Substitutions in a minibinder against a Bacillus wiedmannii CdiI domain protein

The target is the CdiI immunity protein domain-containing protein from Bacillus wiedmannii.

Target sequence: MDKIPPILLTNIDTLDAVFQFLAGTFHQDTFYEDALKELLEETHKEYLQDAIVFLSEFLKNDYSSEEKREYIRYSADGIYFEGLEITPLEWLENIVEILKQTVRVY

Starting binder sequence: SHSALFKEFFSRLDEIRKDLKNASPEEADKEFLERGKKVKEEVLEKFFKEGKITEEQKEKLSESLNFFIDIIKNILVRALKIKEANQ

Folding the sequences together gives this model.
């Protein structure tokens, strides 16, 4: 609650799911590449399918790009996006695409 | 902002995956890597020639795209091994 940006007071179920996914997967003590490999190798297909849904809903929301980038940075606070040559928004779009390709091969 | 670059890259990787859905695990491992690296080089060169990325950005993006190729390749190969074992 104390660190939730103001734009988050609508659509709470989707935003909470996005936060729990990003904070739980990409926390400060891991490199995102290792965390992603671990997620894809160890996580049930159904969970990945659910993540695709709520992440895609978040990406399609009417929030501005700046608001979305701020929320992604807040939620995945272990990631140094400037080192990736990828904005937080681009990064999340890429993660969703990787999840989609993962579920397609199973 | 490299969204167009990523969209084109992943779209082309998905076509490679479709082409290899019935390959042996060994064929998929080799072919996805080779074709994926070629797609990466073509996409990066295209955006570089169009002036949309610098040489330094191209190098950094190349590292990220290599990682995506590897992770998708391994997922595909694992799925094909499971399919082969169940036949």
């Amino acid at each position: 609650m104390d660190k939730i940006p103001p734009i988050l007071l609508t659509n709470i179920d989707t935003l909470d799911a996005v936060f729990q996914f990003l904070a739980g997967t990409f926390h400060q003590d891991t490199f995102y590449e290792d965390a992603l490999k671990e997620l894809l190798e160890e996580t049930h297909k159904e969970y990945l399918q659910d993540a695709i849904v709520f992440l895609s809903e978040f990406l399609k929301n009417d929030y501005s790009s700046e608001e979305k980038r701020e929320y992604i940075r807040y939620s995945a606070d272990g990631i140094y996006f400037e080192g990736l040559e990828i904005t937080p928004l681009e990064w999340l779009e890429n993660i969703v695409e990787i999840l989609k390709q993962t579920v397609r091969v199973y | 902002s490299h969204s167009a670059l990523f969209k084109e890259f992943f779209s082309r990787l998905d076509e490679i995956r479709k082409d290899l859905k019935n390959a042996s695990p060994e064929e998929a491992d080799k072919e996805f890597l080779e074709r994926g690296k070629k797609v990466k080089e073509e996409v990066l060169e295209k955006f570089f020639k169009e002036g949309k990325i610098t040489e330094e950005q191209k190098e950094k993006l190349s590292e990220s795209l290599n990682f995506f190729i590897d992770i998708i390749k391994n997922i595909l190969v694992r799925a094909l091994k499971i399919k082969e074992a169940n036949q």

All structures and binding outcomes here are computed predictions of the interface, and none has been checked by experiment.

The first design makes the substitution S3V in helix 1 of the starting binder, which is the initial incumbent. The backbone of S3 hydrogen bonds to target E90. Predicted affinity falls sharply, and the model cannot place the binder with confidence. Serine often stabilizes the start of a helix, so a branched, nonpolar valine may disturb the backbone that meets E90.

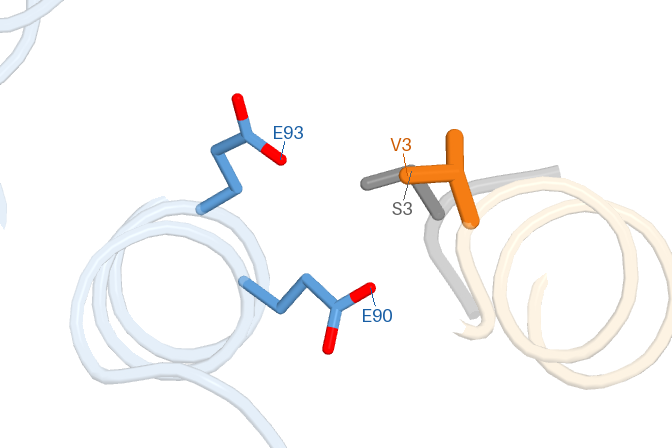
S3V near target E90 and E93, with the old side chain in gray, the new one in orange and target residues in blue. Each close-up shows one of several predicted models, with close polar atoms joined by dashes; some don't hold up in repeat predictions, and the text doesn't count them.

The next design pairs S1R with A79S. Binder S1 only grazes target E90, while A79, in helix 3, rests against target V105 and Y106. The modelled interaction gets much weaker, with no reliable binding arrangement. A hydroxyl may be unwelcome on that nonpolar patch, although the arginine could also be responsible.

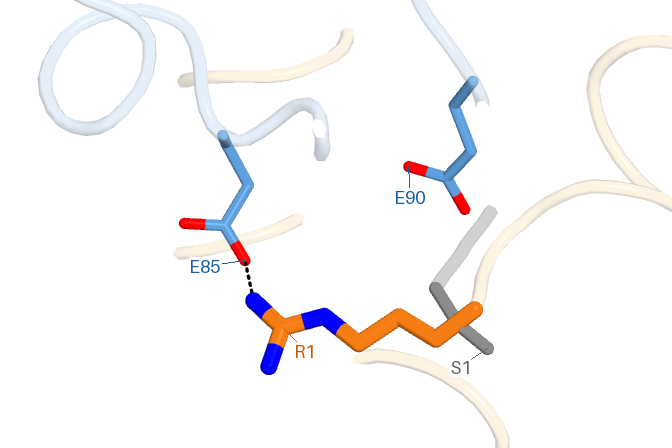
S1R beside target E85 and E90.

S3E returns to the serine whose backbone bonds to target E90. This design is less likely to bind, by the model, and its position on the target is uncertain. Glutamate may be repelled by target E90 and E93, and, like valine, it gives up whatever support serine lends to the start of the helix.

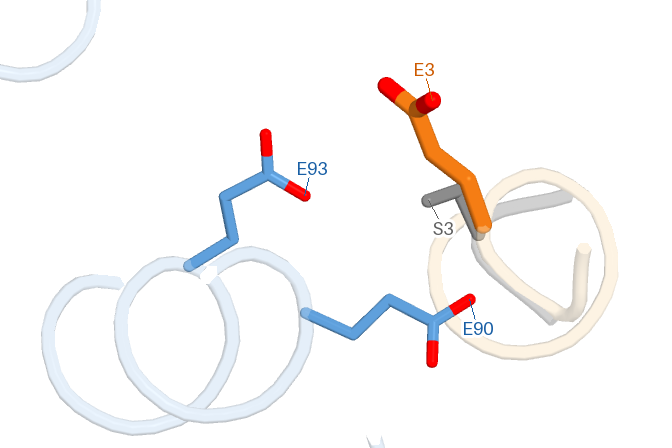
S3E with target E90 and E93.

L76Y and A79I enlarge two side chains in helix 3, where L76 brushes target V105 and A79 lies against both V105 and Y106. The design is predicted to bind more weakly, and no dependable complex emerges. Crowding is a plausible cause, but it cannot be assigned to either substitution alone.

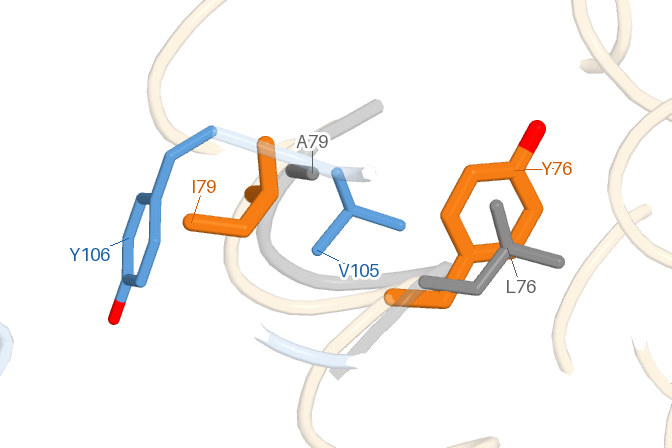
A79I and L76Y near target V105 and Y106.

L61M alters a helix 3 leucine that leans on E85 in a target loop. Although the chemistry changes little, predicted affinity drops steeply. The model finds no convincing placement, so there are no contacts to explain the loss. Branched leucine may hold this part of the binder in shape better than flexible methionine.

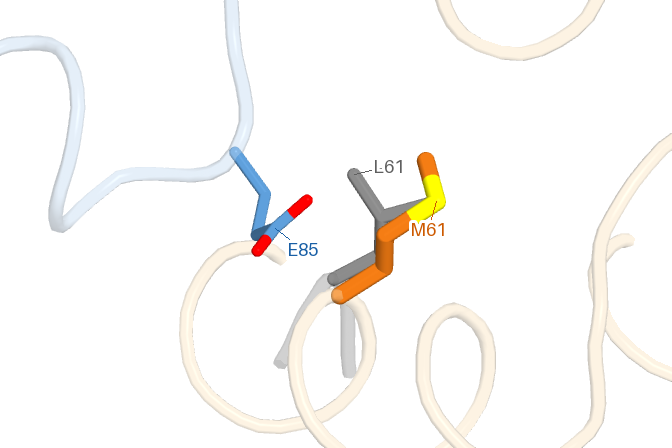
L61M next to target E85.

F6Y and D14T come together in helix 1. Binder F6 sits against target I86, E90 and N94, and D14 forms a salt bridge with target R104. The model rates this design far less likely to bind and leaves its orientation unresolved. Threonine cannot supply the charge for the bridge, and the tyrosine hydroxyl may be hard to accommodate, so either could contribute.

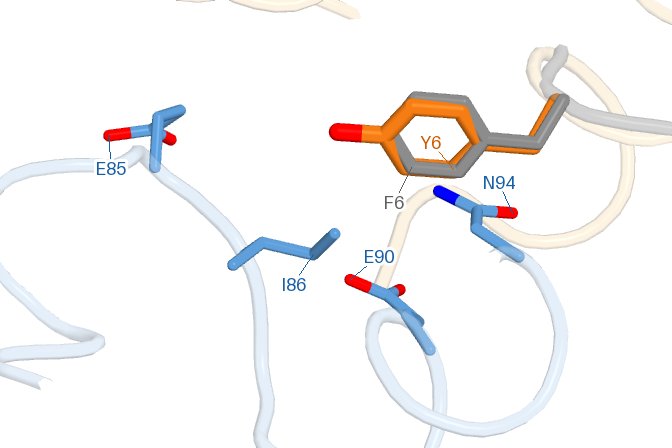
F6Y among target E85, I86, E90 and N94.

Another design combines H2K and L13N. Binder H2, in the opening loop, touches and hydrogen bonds to target E85 while its backbone bonds to E90; L13, in helix 1, hardly reaches target Q101. The modelled interaction weakens. K2 keeps the backbone bond, adds a salt bridge to E90 and bonds to the backbone of E85, whereas N13 has no lasting target contact. Binder K60 gains a salt bridge to E85, but Q57 and L61 lose their hold on it. The new charge pairs apparently fail to make up for lost packing, or for a polar asparagine in the helix.

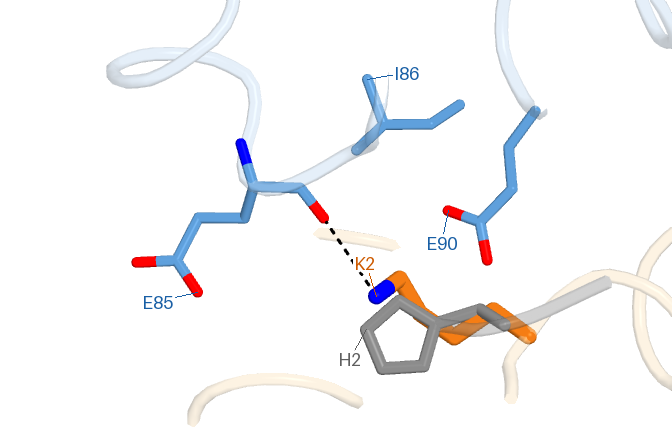
H2K with target E85, I86 and E90.

F6L with D14N revisits the ring that meets target I86, E90 and N94 and the aspartate paired with target R104. Predicted binding is much weaker, and the complex is too uncertain to interpret. Both designs that change these positions remove the negative charge and alter the ring, which suggests that at least one of those features matters without showing which.

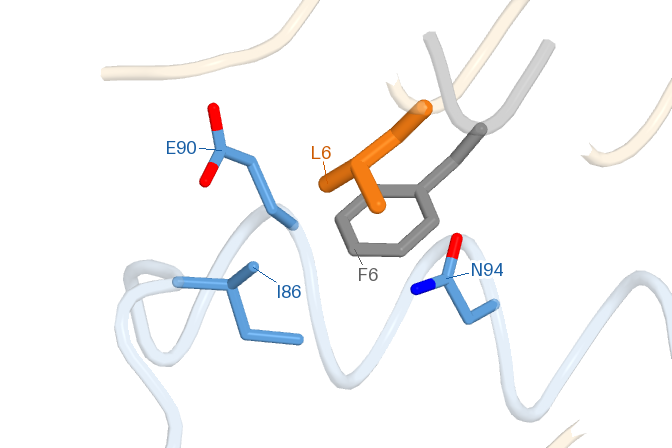
F6L beside target I86, E90 and N94.

H2F and I75M act at opposite ends of the interface. Binder H2 bonds to target E85 and E90, and I75, in helix 3, contacts target T102, V105 and Y106. Predicted affinity falls a long way, with no trustworthy pose. Phenylalanine cannot make histidine's side-chain hydrogen bond and methionine may fit poorly, but their effects are not separated.

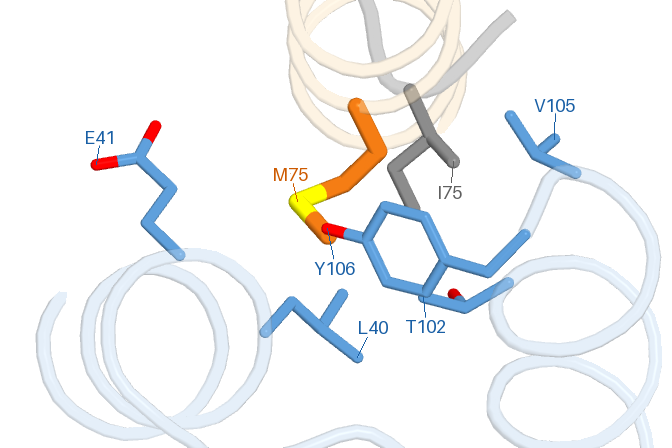
I75M with target L40, E41, T102, V105 and Y106.

F68R replaces a helix 3 phenylalanine that lies against target I98. By the model, binding becomes far less likely, and the binder has no well-defined position. The probable cost is that of putting a charged group where a ring covered a hydrophobic side chain.

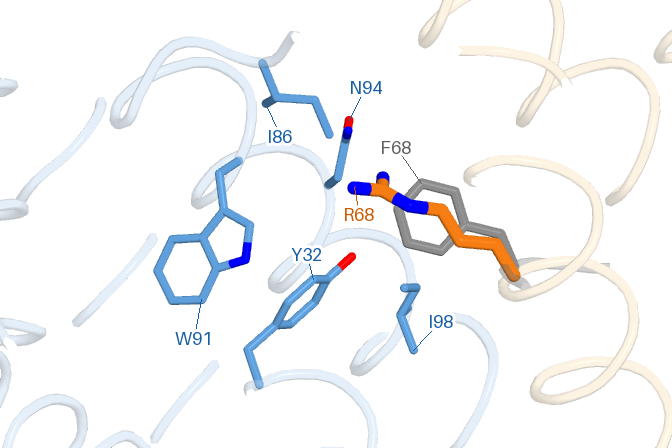
F68R laid onto the earlier design's pose, with target Y32, I86, W91, N94 and I98.

S64N lengthens a helix 3 residue that makes only glancing contact with target I86. Predicted affinity rises, and this design becomes the incumbent. N64 hydrogen bonds to the backbone of target L84, while binder I75 loses contact with target Y106. Asparagine seems to have the reach that serine lacks to engage the backbone of the target loop.

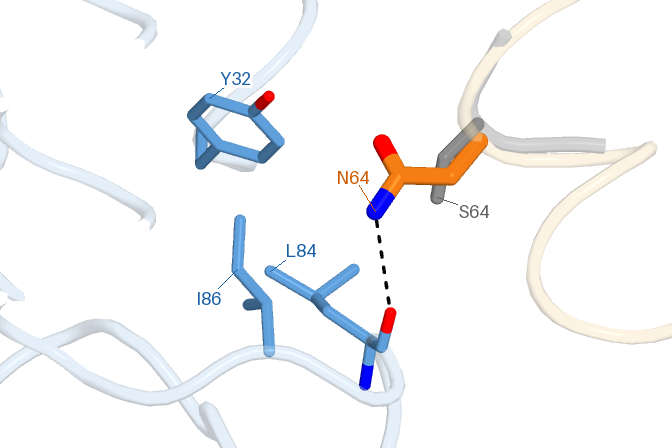
S64N near target Y32, L84 and I86.

N64Y exchanges that asparagine, bonded to the backbone of target L84, for an aromatic residue. The modelled interaction gets much weaker, so N64 stays. Y64 contacts target I86 and hydrogen bonds to N94, and binder I72 now meets target I98. However, the L84 bond disappears, along with the bond from binder H2 to target E85 and the contacts of binder L61 with E85 and A79 with target V105. Such scattered losses suggest that the bulky ring shifts the whole binder.

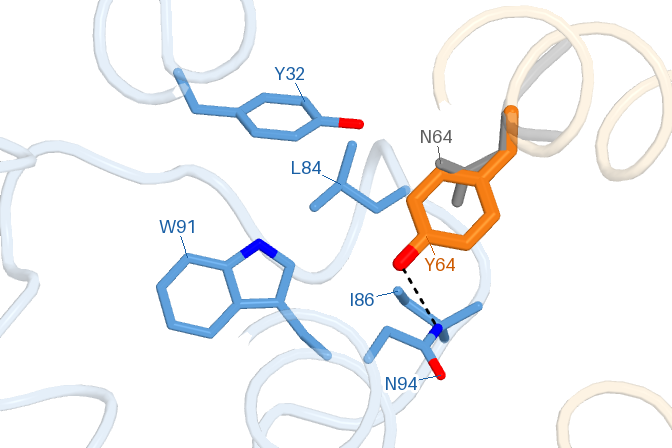
N64Y among target Y32, L84, I86, W91 and N94.

I71K and I75M change successive turns of helix 3. In the incumbent, I71 nestles against target L36, K37 and L40, and I75 against target L40 and T102. The design is predicted to bind far more weakly and cannot be placed reliably. Lysine probably suits neither the leucines nor the positive K37, though I75M has now appeared in two heavy losses and may share the blame.

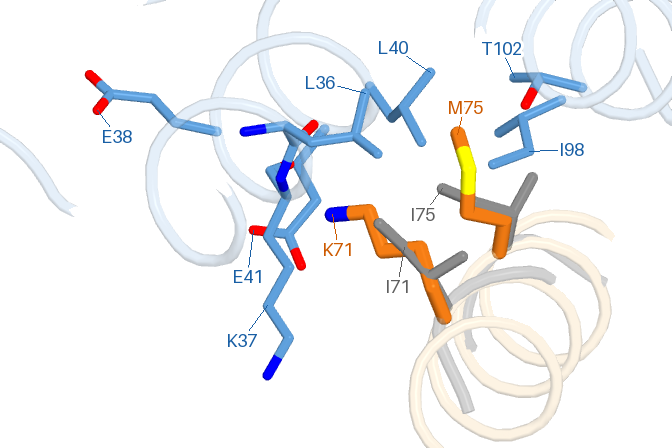
I75M and I71K laid onto the earlier design's pose, with target L36, K37, E38, L40, E41, I98 and T102.

N74D and I75A change neighbours in the same helix. Binder N74 has no persistent target contact, while I75 touches target L40 and T102. Predicted affinity rises sharply, and both substitutions join N64 in the incumbent. A75 keeps the contact with T102, and D74 still has no steady partner on the target. Binder I72 gains contact with target Q101, and binder D70 loses a salt bridge to target K37. The smaller alanine may let the helix settle more comfortably, but the contacts do not clearly explain so large a gain, and the aspartate could contribute.

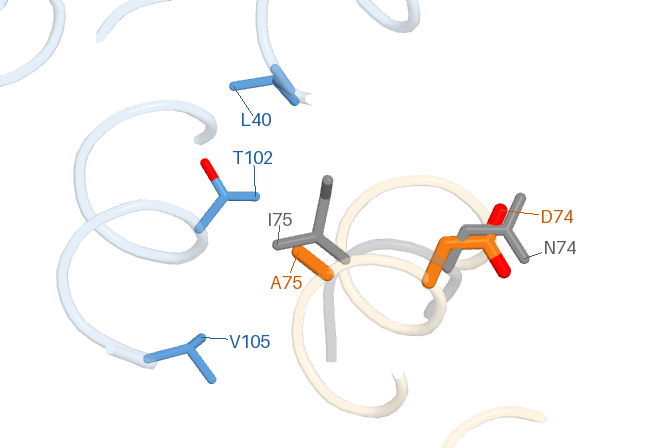
I75A and N74D near target L40, T102 and V105.

I72L reshapes the helix 3 side chain that now meets target Q101. The modelled interaction gets stronger, and the substitution is carried forward. L72 touches target I98 as well as Q101, and binder R78 comes against target E41. Moving the branch farther from the backbone probably lets the side chain cover the target helix better.

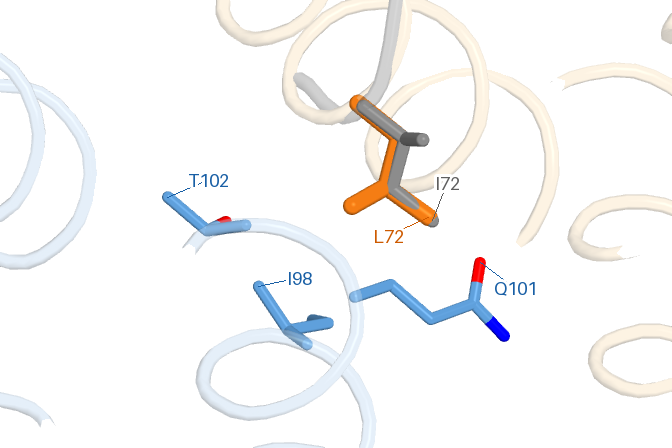
I72L with target I98, Q101 and T102.

A79T adds a little bulk and a hydroxyl where binder A79 rests on target V105 and Y106. Predicted affinity is essentially unchanged, and the incumbent keeps alanine. T79 retains the V105 contact but loses Y106, which suggests that this end of the interface tolerates a modest change without profiting from it.

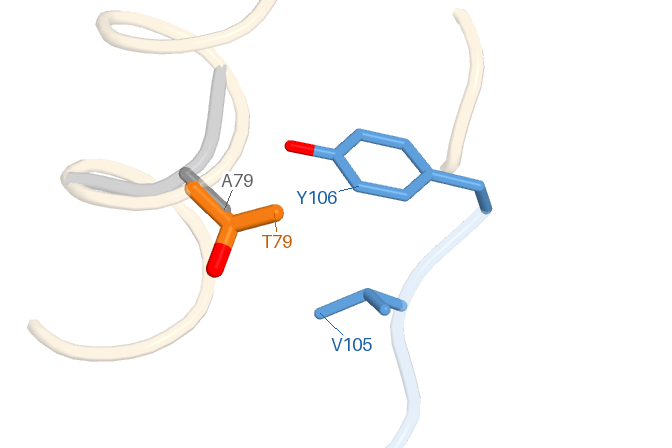
A79T beside target V105 and Y106.

The best design overall carries S64N, I72L, N74D and A75 in place of I75. It is predicted to bind far more tightly than the starting binder, and its interface is modelled with confidence.

Final binder sequence: SHSALFKEFFSRLDEIRKDLKNASPEEADKEFLERGKKVKEEVLEKFFKEGKITEEQKEKLSENLNFFIDILKDALVRALKIKEANQ

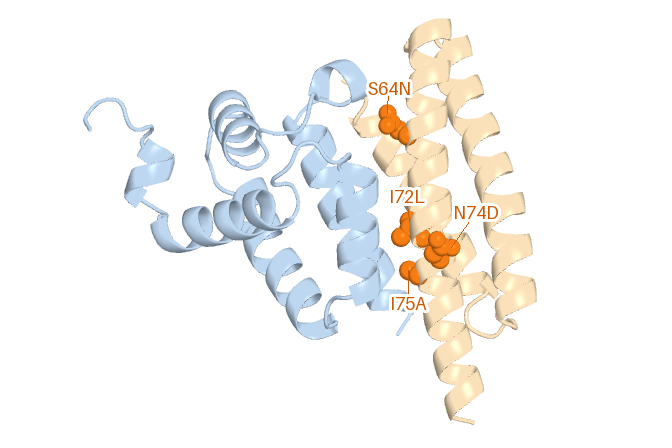
The whole final complex, with the target in pale blue, the binder in pale orange and side chains that differ from the start as orange spheres.

The predictions favor a binder that presents a nonpolar face across two helices. Binder F6 covers target I86, E90 and N94, while F10, F68 and L72 gather around target I98. Binder F67 and I71 meet the target helix running from Y32 to L40, and L76 and A79 cover target V105. Leucine is preferred to isoleucine at binder position 72 and to methionine at 61. Small residues suit the far end of helix 3, with alanine at 75, tested only alongside D74, and alanine or threonine at 79.

Around that face, the favored polar contacts run from the binder's first three residues to target E90, from binder H2 and Q57 to target E85, from binder D14 to target R104, and from a compact amide at binder position 64 to the backbone of target L84. Single substitutions argue against valine or glutamate at binder position 3, tyrosine at 64 and arginine at 68. Paired substitutions, which are less conclusive, caution against replacing binder H2, F6 or D14, placing lysine at 71 or methionine at 75, and enlarging 76 and 79 together.